User: What surface does this minibinder cover on tRNA (adenine57-N1/adenine58-N1)-methyltransferase?

Target: MILLVRGDREFLVEPGAELHTDLGVVHVPEDVEPGQQVESHLGEAFGVRALRGPDLFNHLERTGAPMMPKDIGLLVGHTGVAAGDRVLDAGTGTGVLAAYLGRMGAAVTTFERDPDFADVARENMKLAGVAETVEVRTGDLTEALGDLGGFDVLTLDTEDAPTVVARAPDLLVSGGFVAVYSPFIEAAREVEHTAREAGLGDVETTETIQRRMDFDDRGSRPSTKGVGHTGYLTFARME

Starting binder: RRMRPDDYWEFIDFLQDAQYDLIYAYYKGEVKSEDEAFDFLVDMAEDRGIDYDEDDLRDAAEEIHDYFR

Reply: Mostly loops. Binder helix 1 runs along target residues 221–230 and reaches P183 and F184, while helix 3 extends to a patch around the target's A65 and M68. All structures and binding changes here come from a model's assessment of each interface, not from measurement. Each mutant builds on the reference, the best design so far.

User: What do I12→L and Y24→D do in helix 1?

Reply: Together they are predicted to boost binding, and this mutant becomes the reference. Binder position 12 still rests against target P222 and T224, and position 24 against F184, so the contacts don't explain the gain.

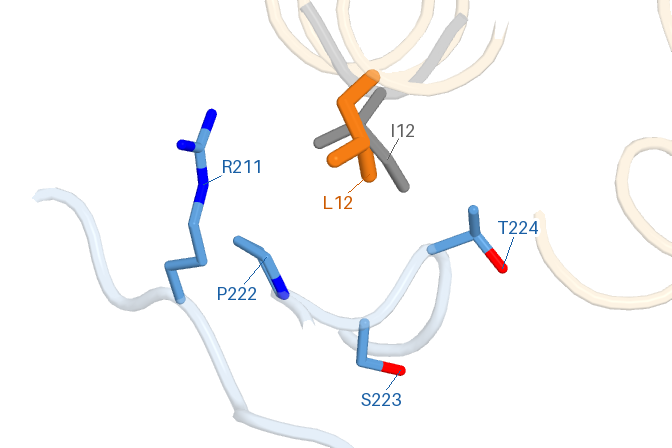
I12→L near target P222 and T224, with the old side chain gray, the new one orange and target residues blue. Dashes in these pictures mark polar contacts in a single prediction; the text counts only contacts that most of the models share.

User: And Q19→H, Y20→L and D24→Y?

Reply: The calculation disfavors them. Binder position 19 loses hydrogen bonds to the target backbone at G226 and G228, and position 20 loses one to E207. Binder Y27's bond to target Y181 also goes. No single swap can be blamed.

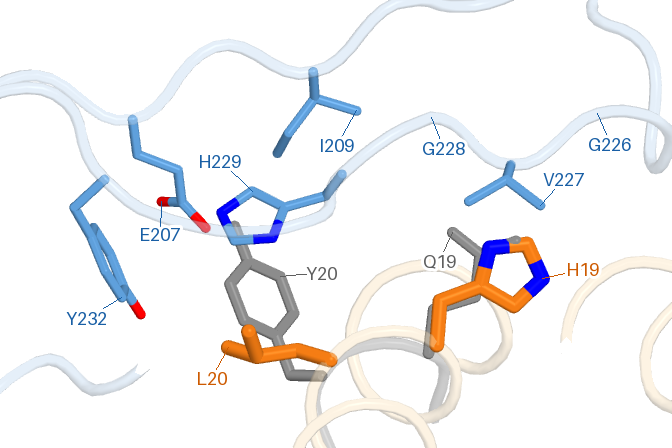
Y20→L and Q19→H beside target E207, G226, G228 and H229.

User: How about Q16→E, with E63→D and I64→H in helix 3?

Reply: A predicted gain, and all three carry forward. Binder E16 turns a hydrogen bond with target R211 into a salt bridge, and H64 settles against target V227, which isoleucine only grazes. These may outweigh the shorter D63 giving up a salt bridge to target R212.

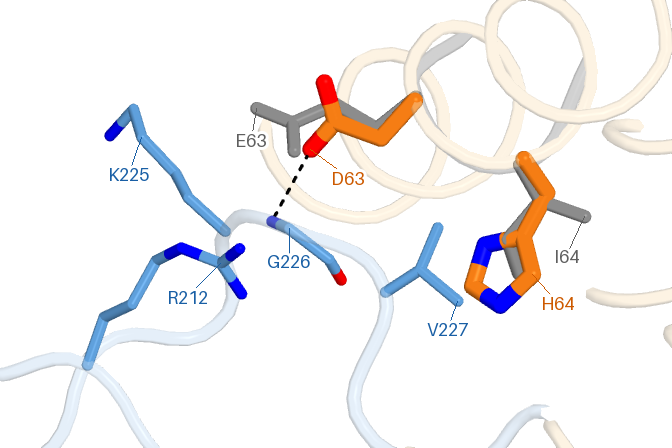
E63→D and I64→H with target R212, K225, G226 and V227.

User: What follows from D24→L and H64→E?

Reply: They are predicted to diminish binding. Leucine still meets target F184, but glutamate scarcely reaches V227, and binder K28 leaves F184. A carboxylate may suit the nonpolar valine poorly, though either swap could be responsible.

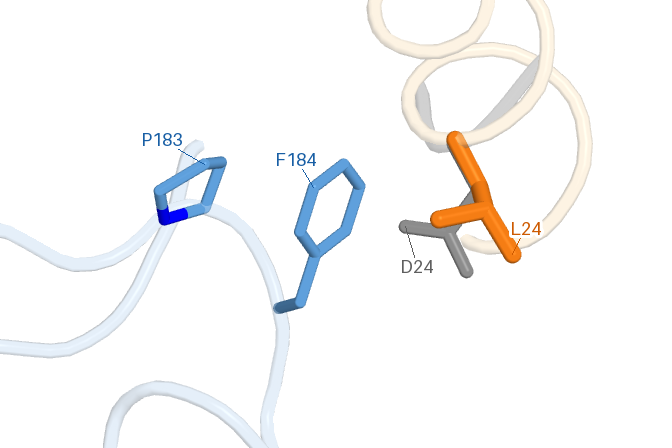
D24→L next to target P183 and F184.

User: What about I23→F in helix 1?

Reply: Predicted binding is about the same, so the reference stays. The ring adds target P183 and T230 to the existing H229 contact, but binder Q19 loses packing against target G228 and H229, perhaps cancelling the benefit.

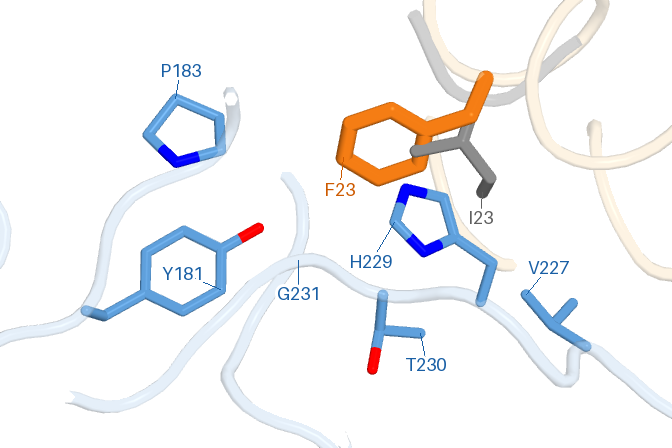
I23→F among target P183, H229 and T230.

User: And R2→K, in the opening loop?

Reply: The calculation is largely indifferent, and the swap is dropped. Lysine makes no lasting contact, giving up arginine's salt bridge to target D216 but also escaping the positive R218 and R221. Those effects may offset each other.

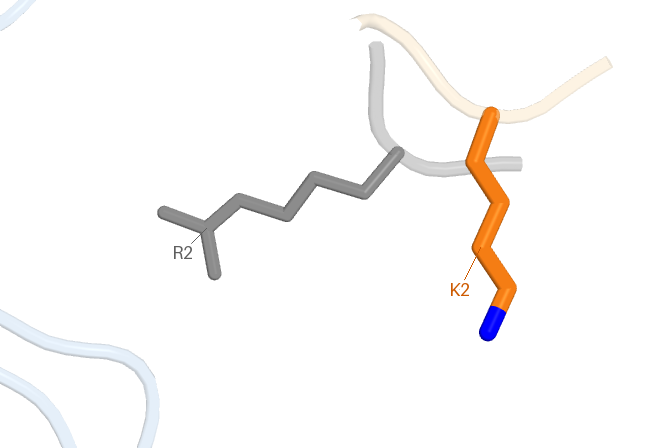
R2→K, with the old binder laid onto the new pose and no target residue near enough to draw.

User: Suppose I23→F comes with A60→K in helix 3?

Reply: That pair is favored by the calculation and joins the reference. The ring again reaches target P183 and T230, while lysine hydrogen-bonds to the backbone of T224 and G226, which alanine's methyl group cannot do. Since I23→F alone is neutral, K60 appears to make the difference, possibly in concert with F23.

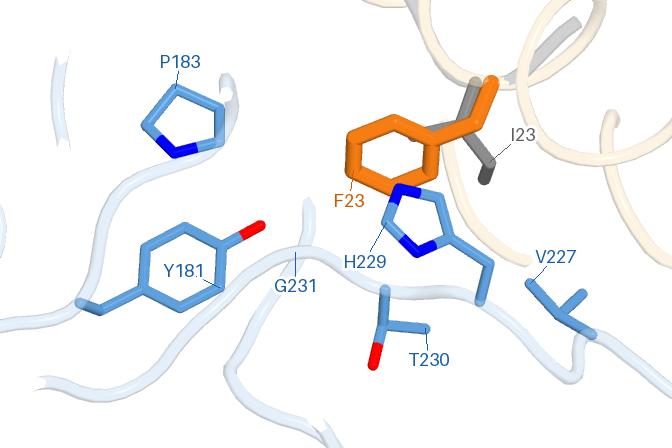
I23→F facing target Y181, P183, H229 and T230.

User: Then F23→L?

Reply: A predicted loss, so F23 stays. Leucine holds target H229 and T230 but misses P183. Isoleucine also misses it, yet ties with phenylalanine in the earlier reference, so side-chain shape or the presence of binder K60 may matter.

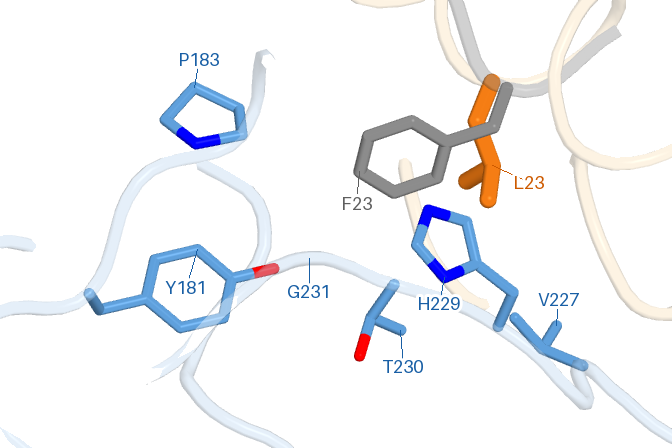
F23→L alongside target P183, H229 and T230.

User: What of K60→N, Y67→E and, at the binder's tail, R69→Y?

Reply: This mutant is predicted to diminish binding sharply. Asparagine preserves both bonds to the target backbone, and Y69 removes a like charge near target R62. Binder E67, however, loses tyrosine's contacts with target A65 and T230 and puts a charge against nonpolar M68 and V227. That is the likeliest cause, though it isn't isolated.

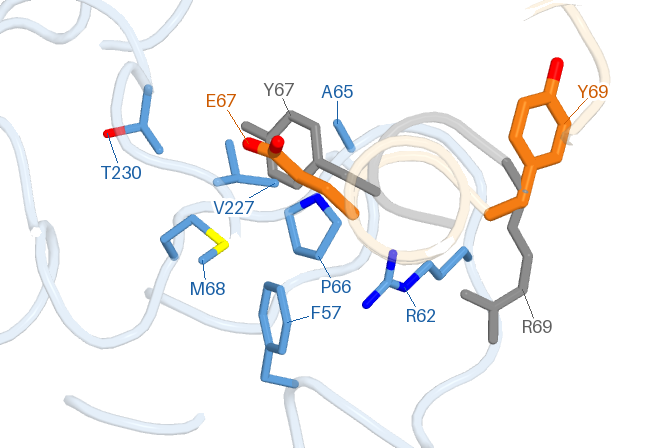
Y67→E and R69→Y with target R62, A65, M68, V227 and T230.

User: How do Y8→F in helix 1 and S33→T in a loop fare?

Reply: They leave the prediction roughly level and aren't kept. Phenylalanine stays against target R221 and T224 and trades a hydrogen bond to P222's backbone for packing, suggesting the hydroxyl is dispensable. Binder position 33 makes no stable contact either way.

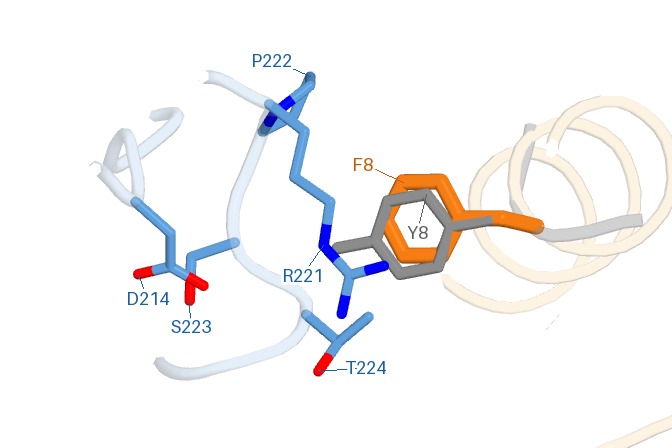
Y8→F near target R221, P222 and T224.

User: And F23→Y with D24→Y?

Reply: The pair is disfavored by the calculation. Binder Y23 keeps the ring's contacts and adds a hydrogen bond to target Y181, while position 24 still meets target F184. The contacts leave this loss unexplained.

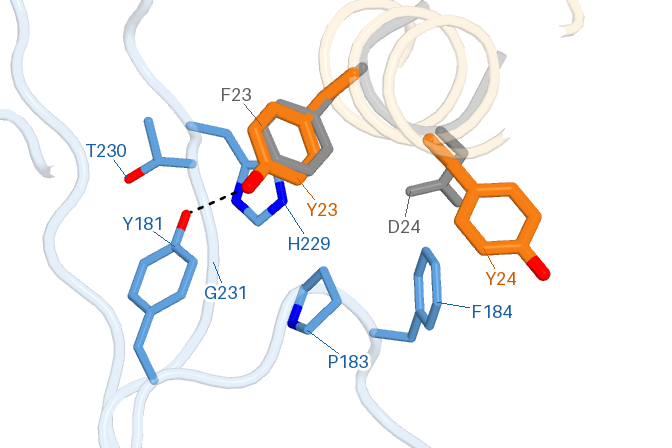
F23→Y and D24→Y beside target Y181, P183, F184 and H229.

User: What does R69→K do?

Reply: It brings no appreciable predicted change, so arginine remains. Lysine only brushes target R62, and binder Y67 gains a bond to the target backbone at P66, but any relief of repulsion seems unimportant.

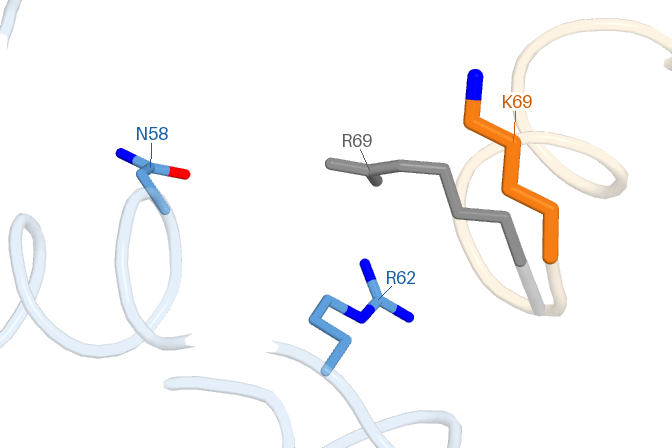
R69→K with target N58 and R62.

User: And R2→H with D59→S in helix 3?

Reply: Computed binding holds about steady, and the reference stands. Histidine, like lysine, sheds both the attraction to target D216 and the repulsion from R218 and R221. Binder position 59 only skims target K225 before and after.

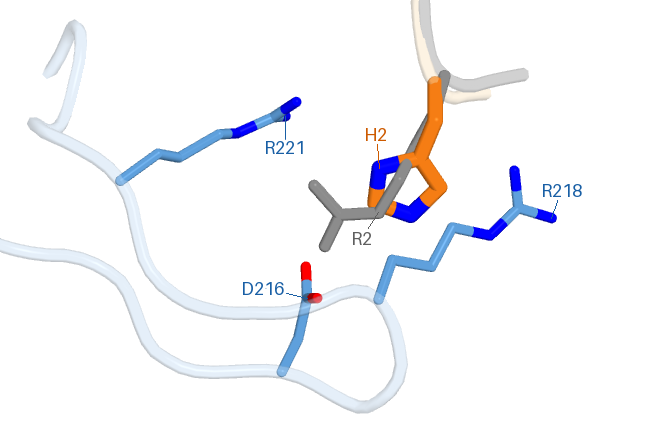
R2→H near target D216, R218 and R221.

User: What happens with Y20→V in helix 1?

Reply: It is predicted to boost binding and enters the reference. Valine keeps target H229 but gives up E207, hydrogen bond included. Binder E16 now meets target I209 and Y67 bonds to the target backbone at P66, while binder F23 and Y67 lose target P183 and T230, respectively. The smaller side chain may let the binder settle differently.

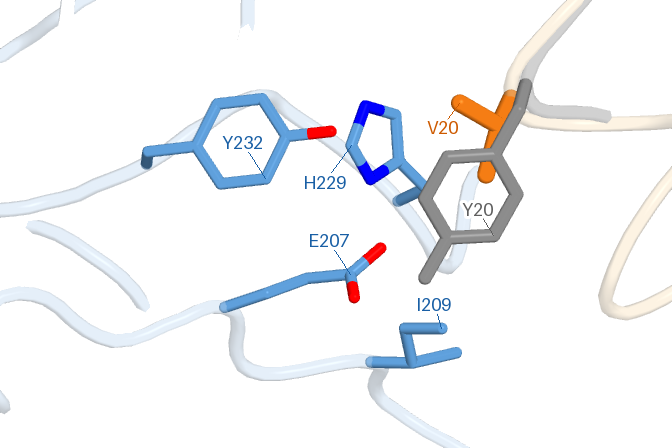
Y20→V among target E207, I209, H229 and Y232.

User: And F11→Y, on the same helix?

Reply: The result is a predicted loss. Either ring lies against target T224, but neighboring binder L12 loses that contact, hinting that the added hydroxyl disturbs the local fit.

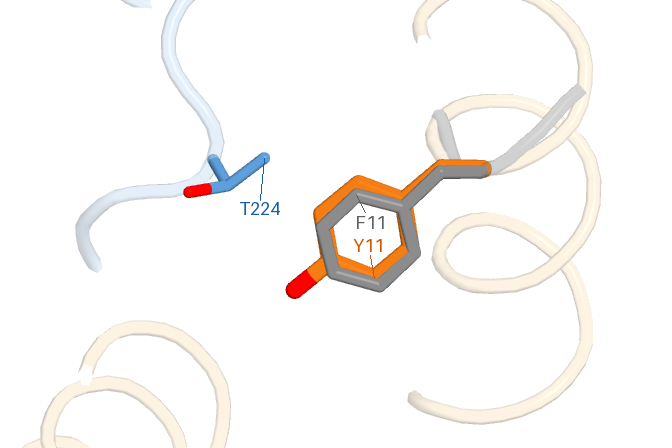
F11→Y beside target T224.

User: Which design comes out best?

Reply: The one carrying I12→L, Q16→E, Y20→V, I23→F, Y24→D, A60→K, E63→D and I64→H. The calculation strongly favors it over the start and models its interface confidently.

Final binder: RRMRPDDYWEFLDFLEDAQVDLFDAYYKGEVKSEDEAFDFLVDMAEDRGIDYDEDDLRDKAEDHHDYFR

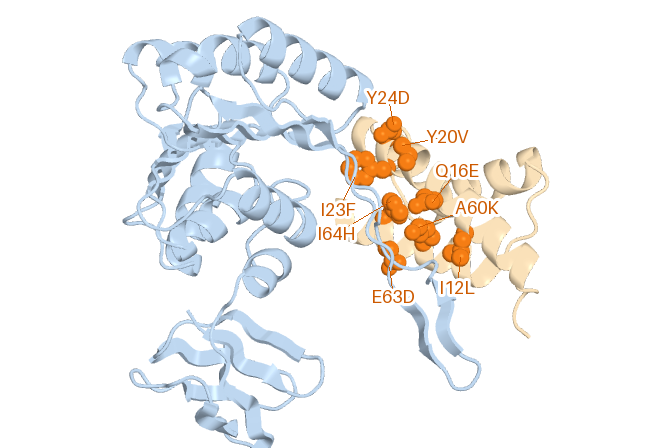
The final complex, with the target pale blue, the binder pale orange and changed side chains as orange spheres.

User: So what does this target want from a binder?

Reply: The predictions favor nonpolar side chains around target P222 and T224: rings at binder positions 8, 9 and 11, and leucines at 12 and 15. Polar binder residues Q19, K60 and D63 hydrogen-bond to the target backbone between T224 and H229, while an acid at 16 pairs with target R211.

They also favor a small valine at binder position 20 and phenylalanine at 23 against target H229, histidine at 64 against V227, and tyrosine at 67 on the A65 and M68 patch. Binder D24, Y27 and K28 cover target F184. Every mutant replacing D24 is disfavored, though none changes it alone.

Tyrosine at binder position 11 and leucine at 23 are best avoided, as, less certainly, are histidine at 19 and acids at 64 or 67. Binder positions 2 and 69 appear more forgiving.